# An antibody against a phage tail assembly chaperone-like domain

The binder covers a protruding-looking stretch of sequence near the target's N-terminus: a loop rich in small and hydrophobic residues, together with nearby helices and the turn between them. The target is a phage tail assembly chaperone-like domain-containing protein from Chromobacterium, and the binder is an antibody Fv. All structures and binding outcomes here are computed predictions, not measurements.

Target: MLMIAKLPNGMINVPADQLAELGIDEATASRLIRAAKLELLRIERDRRLVASDKTQLPDAPYSAEQRSAWQAYRKQLRDMPESVADIDHVIWPACPA

Starting design: VH: QVQLVQSGAEVKKPGSSVKVSCKASGGSIRDFSVSWVRQAPGQGLEWMGWIFPEYDETNYAQKFQGRVIITADESSNTAYMELNSLKSEDTAVYYCAKVGTYYSSSGQQQGPIGLAIWGQGTMVTVSS VL: DIVLTQTPLSLPVSLGDQASISCRSSQSISPSNPGNGLHWYLQKPGQSPKLLIYKASNRASGVPDRFSGSGSGTDFTLKISRVEAEDLGVYFCSQMNALAVTTFGAGTKLELK

Structure prediction before any mutation:
């Protein structure tokens, strides 16, 4: 179940399918739902960044080309929230070999 | 505990603009709605609008639509209310206030809380 | 938009009296819309408003038990069982919906006779 973390009235942890019952119009509900999906995307993006943190250590045994590939991948991840075209069909950057 | 501290009193000429600040401490401005409420001398409370920075959302009372701009700066933890094209009837104390939070799924009697925390108010005087 | 009508607008009292303030809403507030609530604020002279009662009947932190709120639907009441000097000021009822769109009643001034 998609959850809205907070509503403007202070209500916390609101199921997305309850927005209409609370008197929230469709346009506003759609914006709240998109914001909630973007937060889920940021959480997954952060997991992928953390999983790749080891590649950024100064003593990691990588060539210059490998370091550049990992840095590019991590930049693509950091840019995802601003660059995603369709939040319902996210295409994640491929992890370097 | 969140606290809200507002900028100092201002005297303005008709036709000018004012921008009142509301600095939060004890919590991030990103995490709650900040409402703006004004009170003309000897009069009641009038809701102007709010900002909810987490969703980059604003909502303005119809009376102020087109004249008010409410913003937030997360790096300074401060909300702002700008009122344009000032008239003498805009002379008032301007308050910021935080909406209280509660859980939706508890079935609890807590429910909606309203404006739980208020700033100290900022007097704006509009005179020639 | 919801209109809140407070009565009386002025309530002269003696200390120790019971006081009762009415707020009538143009639309049903609760329980028909759980994101919507009726709240009471007290503004003492020279001070910011302070939340007194939320969701019709719940006292905010630090509010003495001589204050009680009741009502549902369109009719709401704030009662003070024994008025003290610190209770003097203007009482506002207020409604806020799920999107935090807010209205206030005109206020009731609680003042000494």
């Amino acid at each position: 179940m998609l959850m809205i973390a907070k509503l403007p009235n202070g209500m916390i942890n609101v199921p997305a399918d309850q927005l209409a019952e609370l008197g929230i119009d469709e346009a506003t509900a759609s914006r709240l739902i998109r914001a909630a999906k973007l937060e889920l995307l940021r959480i997954e993006r952060d997991r992928r960044l953390v999983a790749s943190d080891k590649t950024q250590l100064p003593d990691a045994p990588y060539s210059a080309e490998q370091r550049s590939a990992w840095q590019a991948y991590r930049k693509q991840l950091r840019d995802m929230p601003e660059s995603v075209a369709d939040i319902d069909h996210v295409i994640w950057p491929a992890c370097p070999a | 505990q969140v606290q809200l501290v507002q900028s100092g009193a201002e005297v303005k000429k008709p036709g000018s603009s004012v921008k009142v600040s509301c600095k939060a401490s004890g919590g991030s401005i990103r995490d709650f709605s900040v409402s703006w409420v004004r009170q003309a001398p000897g009069q009641g409370l009038e809701w102007m609008g709010w900002i909810f920075p987490e969703y980059d959302e604003t909502n303005y009372a119809q009376k102020f639509q087109g004249r008010v701009i409410i913003t937030a700066d997360e790096s300074s933890n401060t909300a702002y209310m700008e009122l344009n094209s000032l008239k003498s009837e805009d002379t008032a104390v301007y308050y910021c206030a935080k909406v209280g939070t509660y859980y939706s799924s508890s079935g609890q009697q807590q429910g909606p809380i309203g404006l739980a925390i208020w700033g100290q108010g900022t007097m704006v005087t509009v005179s020639s | 938009d919801i209109v809140l009508t407070q009565t009386p607008l002025s309530l002269p009292v003696s200390l120790g009296d019971q006081a009762s303030i009415s707020c009538r809403s143009s639309q049903s507030i609760s329980p028909s819309n759980p994101g919507n609530g009726l709240h009471w604020y007290l503004q003492k002279p020279g001070q910011s408003p302070k939340l007194l009662i939320y969701k019709a009947s719940n006292r905010a932190s630090g509010v003495p038990d001589r204050f009680s709120g009741s009502g549902s639907g369109t009719d709401f009441t704030l009662k003070i069982s024994r008025v003290e000097a610190e209770d003097l000021g203007v009482y506002f009822c207020s409604q806020m919906n799920a999107l935090a769109v807010t209205t206030f009643g005109a206020g009731t001034k609680l003042e000494l006779k």

Binder residues carry HC (heavy chain) or LC (light chain), numbered sequentially along each chain; unprefixed residues are the target's. The loop spans A5 to I12, and the helices contribute L22, T28, R31, L32 and A35. Each step mutates the parent, the best design so far.

## The CDR3 loops

Problem 1. Do HC Y102K and HC Q110E, both in CDR-H3, make the modelled association less stable?

Solution. No, predicted stability is about the same, and the parent stays. HC Y102 hydrogen-bonds to N9, pairs backbones with G10 and I12, and packs against G10 and M11. Lysine holds no lasting contact, nor does HC 110 in either form. New contacts, including HC P112 against M11, may compensate.

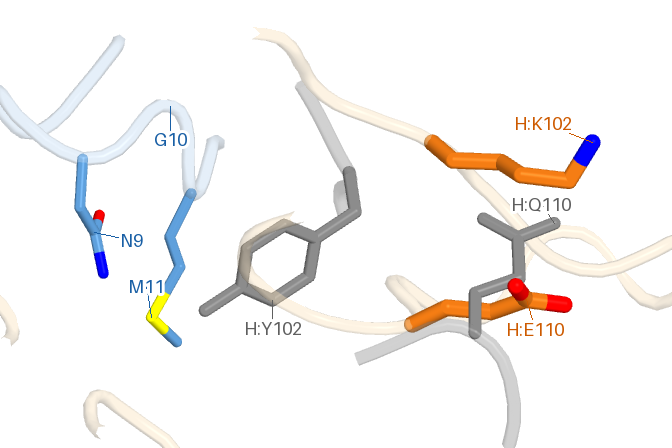
HC Y102K and HC Q110E with target N9, G10 and M11; close-ups show old side chains gray, new ones orange and target residues blue. The close-ups each come from a single predicted structure, whose polar contacts are dashed; the text follows the consensus of the predictions, so the two can differ.

Problem 2. Is the variant with HC Y102F and LC A98F a stronger predicted binder than the parent?

Solution. No, it is predicted to be weaker. LC A98, in CDR-L3, pairs backbones with N9 and rests against L22 and I24. Phenylalanine could crowd that spot, while HC 102 loses its hydroxyl. The variant has no reliable pose, and we cannot separate the two effects.

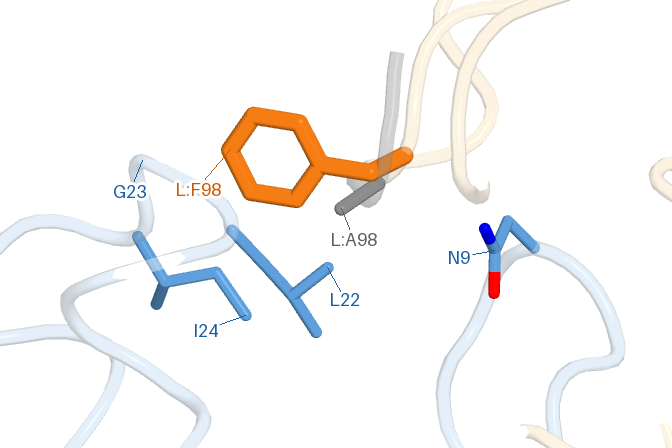
LC A98F with target N9, L22, G23 and I24.

## The light-chain loops

Problem 3. How does the variant with LC G35D and LC L99V bind, compared with the parent?

Solution. It is predicted to bind far more weakly. LC G35, in CDR-L1, makes a backbone hydrogen bond to N9, and LC L99 lies against P8, I24 and T28. A charge near hydrophobic residues or valine's shorter reach could be costly, but the pose is too uncertain to say.

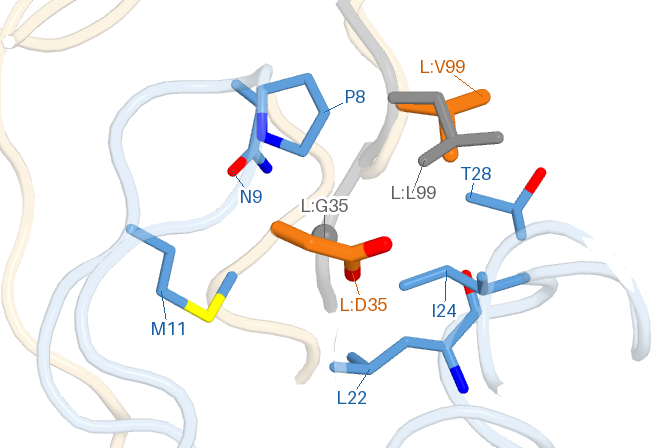
LC L99V and LC G35D with target P8, N9, M11, L22, I24 and T28.

Problem 4. Would LC G35L count as an affinity-maturing mutation?

Solution. No, it erodes predicted affinity. Leucine replaces the glycine that bonds to N9, and the model finds no dependable pose, so contacts cannot tell us why.

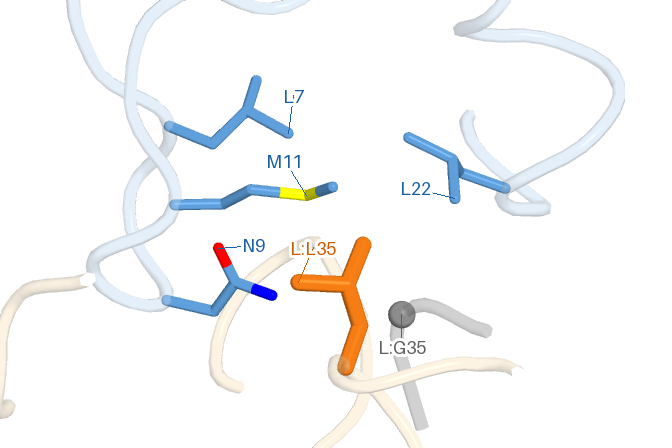
LC G35L with target L7, N9, M11 and L22.

Problem 5. Is LC N33F a good or a bad idea for binding?

Solution. Neither, really: predicted binding holds steady. This CDR-L1 asparagine only grazes E21 and L22, and phenylalanine finds no stable partner. Elsewhere, K6 gains salt bridges to HC D31 and HC E54 but loses its packing with HC Y55.

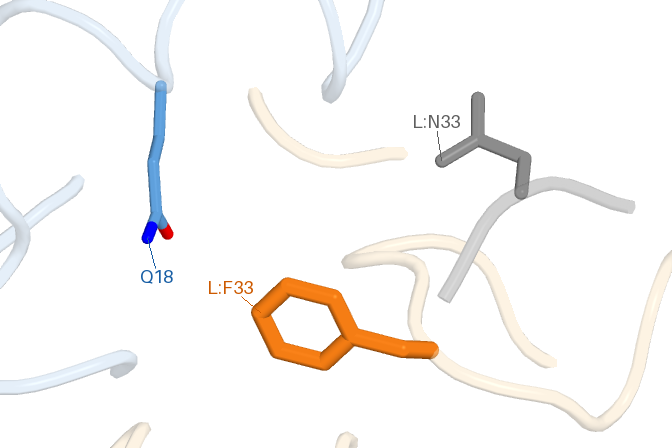
LC N33F, the old binder laid onto the new pose, with target Q18.

Problem 6. Might LC A98S make this a weaker binder?

Solution. Not weaker, just equivalent in the prediction. Serine still fits against L22 and I24, and trades the backbone bond with N9 for a hydrogen bond to the L22 backbone, apparently an even exchange.

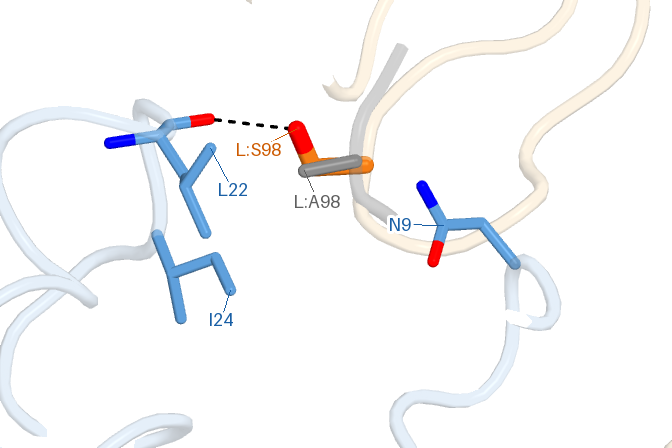
LC A98S with target N9, L22 and I24.

## The CDR3 loops and CDR-H2

Problem 7. Do HC S104G and LC L99M make the association less stable?

Solution. No, the predicted association becomes more stable, and this is the new parent. Glycine at HC 104 keeps the backbone pairing with I12 but gives up serine's M11 packing and additional bonds to I12 and N13. Methionine touches P8, I24 and T28, as leucine did. Its flexibility may improve the fit, but this step cannot credit either mutation.

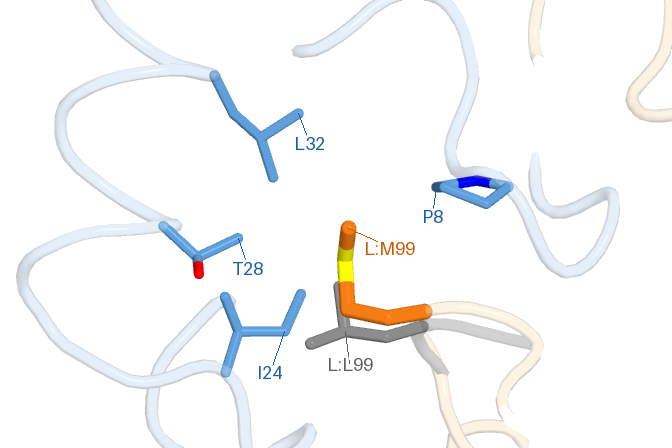
LC L99M with target P8, I24, T28 and L32.

Problem 8. Is the HC F52M variant a stronger binder than the parent?

Solution. Yes, it is predicted to be stronger, and becomes the parent. Both side chains at this CDR-H2 position cover K6, L7 and P8; a flexible chain may follow the loop better than a rigid ring. HC E54 now packs on K6 and LC N33 bonds to the L22 backbone, although two hydrogen bonds to K6 disappear.

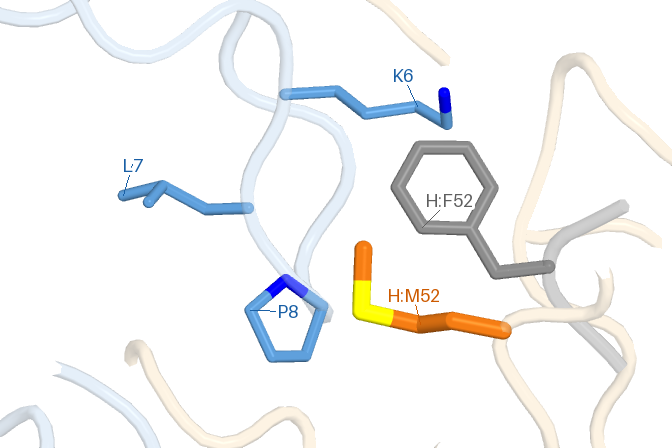
HC F52M with target K6, L7 and P8.

Problem 9. How does the reversion LC M99L bind, compared with the parent?

Solution. It binds more weakly in the model. Methionine now spans I24, D25 and T28, whereas leucine misses D25, and LC N33 also lets go of L22. This isolates a benefit of methionine in the present parent, plausibly from its longer reach.

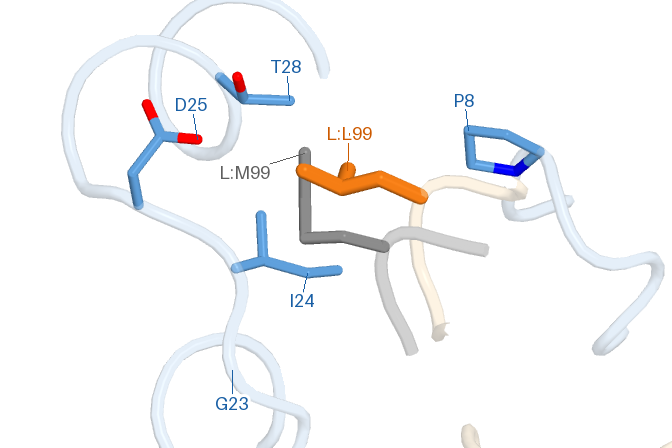
LC M99L with target P8, G23, I24, D25 and T28.

## Around the target loop and neighbouring helices

Problem 10. Would LC G35Y be an affinity-maturing mutation?

Solution. No, predicted affinity stays flat. Tyrosine keeps the backbone bond to N9 and adds packing on M11 and L22, but LC N33 and LC P34 lose theirs on L22. Since a large ring fits in this parent, size alone is a poor explanation for leucine's earlier result.

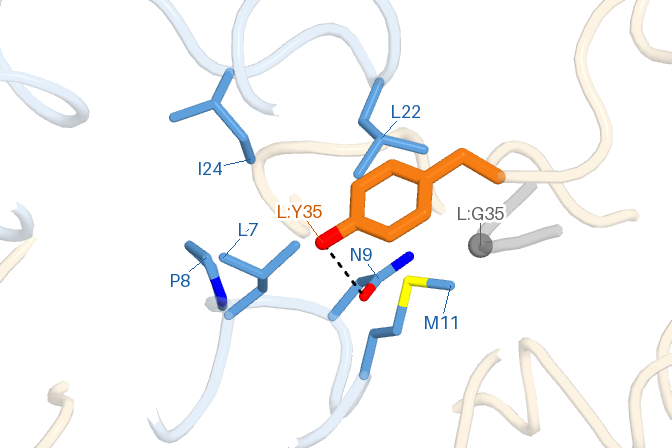
LC G35Y with target L7, P8, N9, M11, L22 and I24.

Problem 11. Are HC E57N and LC A100V together a good or a bad idea?

Solution. A bad idea; predicted binding drops sharply. HC E57, in CDR-H2, forms a salt bridge with R31 and a hydrogen bond to T28, whereas the shorter, neutral asparagine hardly reaches either. LC A100, in CDR-L3, touches P8 and N9; valine keeps only P8, and LC M96 and LC A98 lose N9 too. Either mutation could be responsible.

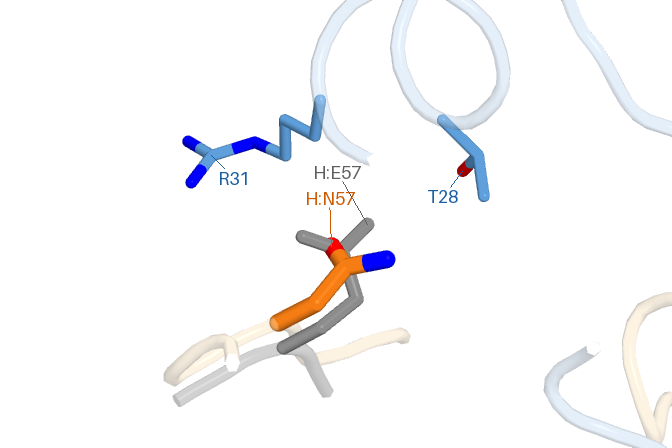
HC E57N with target T28 and R31.

Problem 12. Might LC P34G make this a weaker binder?

Solution. Not weaker; the prediction is equivalent. Proline's packing on L22 gives way to a backbone hydrogen bond from glycine to N9, which may offset the loss.

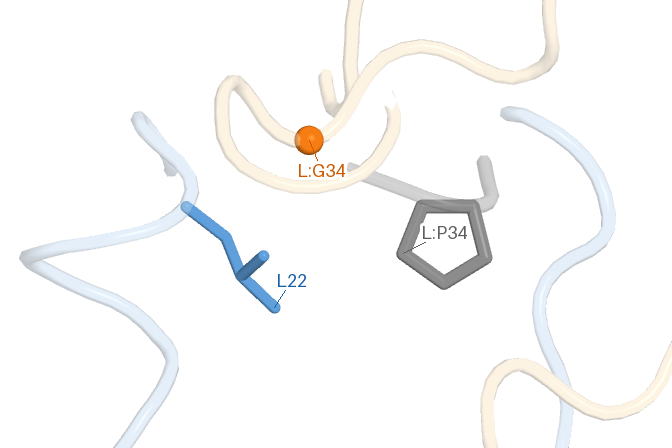
LC P34G, the old binder laid onto the new pose, with target L22.

Problem 13. Does LC A100V alone make the association less stable?

Solution. Yes, much less stable in the model. Valine still touches P8 and N9, but HC Y102 loses its backbone bond with G10, and HC E54 and HC Y55 stop packing on K6. The branched side chain probably displaces the target loop. It could account for the drop in step 11, leaving the cost of HC E57N unknown.

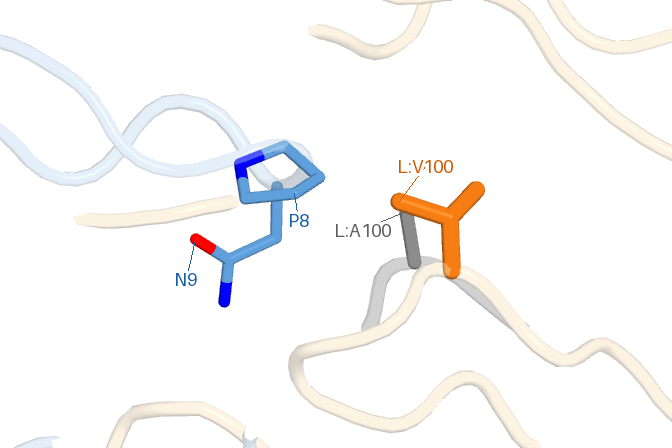
LC A100V with target P8 and N9.

Problem 14. Is the LC A98K variant a stronger binder than the parent?

Solution. No, it is predicted to be weaker. Lysine reaches the E21 backbone and keeps L22, but loses I24 and the backbone bond with N9, while LC M99 loses D25. Alongside the serine and phenylalanine variants, this suggests a site suited to small residues.

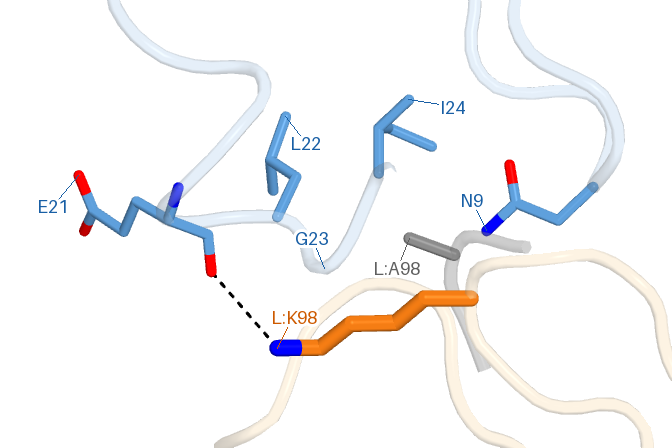
LC A98K with target N9, E21, L22, G23 and I24.

## The heavy-chain aromatics

Problem 15. How does the HC Y55S variant bind, compared with the parent?

Solution. It is predicted to bind about as the parent does, so the parent stays. The CDR-H2 tyrosine lies against K6, L32 and A35; serine holds none of them. The pose shifts, and new contacts from HC P112 to N9 and M11, and from LC P34 to N9, may compensate.

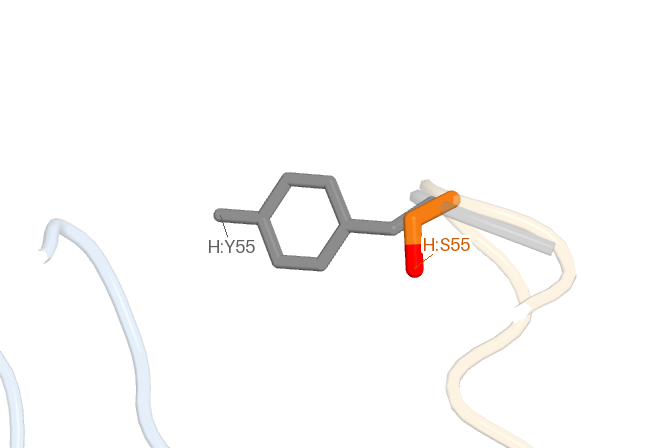
HC Y55S, the old binder laid onto the new pose, with no target residue close enough to draw.

Problem 16. Would HC Y103S be an affinity-maturing mutation?

Solution. Yes, it raises predicted affinity and is kept. The CDR-H3 tyrosine packs on I12, which serine merely brushes, and LC N33 loses its hold on L22. The contacts do not explain the gain.

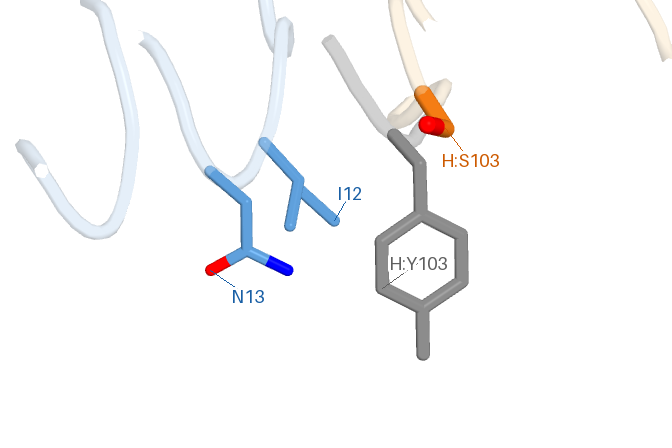
HC Y103S with target I12 and N13.

## The whole interface

The best design carries HC F52M, HC Y103S, HC S104G and LC L99M. It is predicted to bind far better than the starting design, with a confidently modelled interface.

Final design: VH: QVQLVQSGAEVKKPGSSVKVSCKASGGSIRDFSVSWVRQAPGQGLEWMGWIMPEYDETNYAQKFQGRVIITADESSNTAYMELNSLKSEDTAVYYCAKVGTYSGSSGQQQGPIGLAIWGQGTMVTVSS VL: DIVLTQTPLSLPVSLGDQASISCRSSQSISPSNPGNGLHWYLQKPGQSPKLLIYKASNRASGVPDRFSGSGSGTDFTLKISRVEAEDLGVYFCSQMNAMAVTTFGAGTKLELK

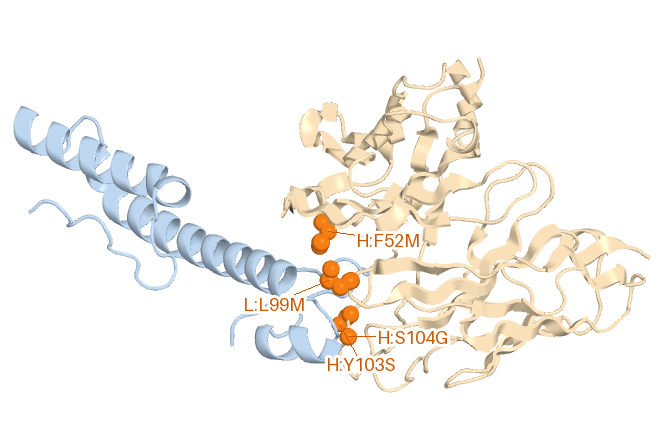
The final complex, target pale blue and binder pale orange, with side chains that differ from the start as orange spheres.

What does this target want? The predictions favor a close fit around P8 and N9. HC W50 and LC A100 pack on P8, while LC G35, LC A98 and HC Y102 hydrogen-bond to N9. They favor flexible, hydrophobic methionines at HC 52, over K6 to P8, and at LC 99, over I24, D25 and T28. Small residues suit LC 98, LC 100 and HC 103. Glycine at HC 104 and the acidic HC E54 and HC E57, paired with K6 and R31, belong to the best design, though their separate worth is untested.

The predictions argue against valine at LC 100 above all, and against lysine at LC 98 and leucine at LC 35. LC 33, LC 34 and HC 55 tolerate the replacements tried, a reminder that losing a contact need not lower predicted affinity.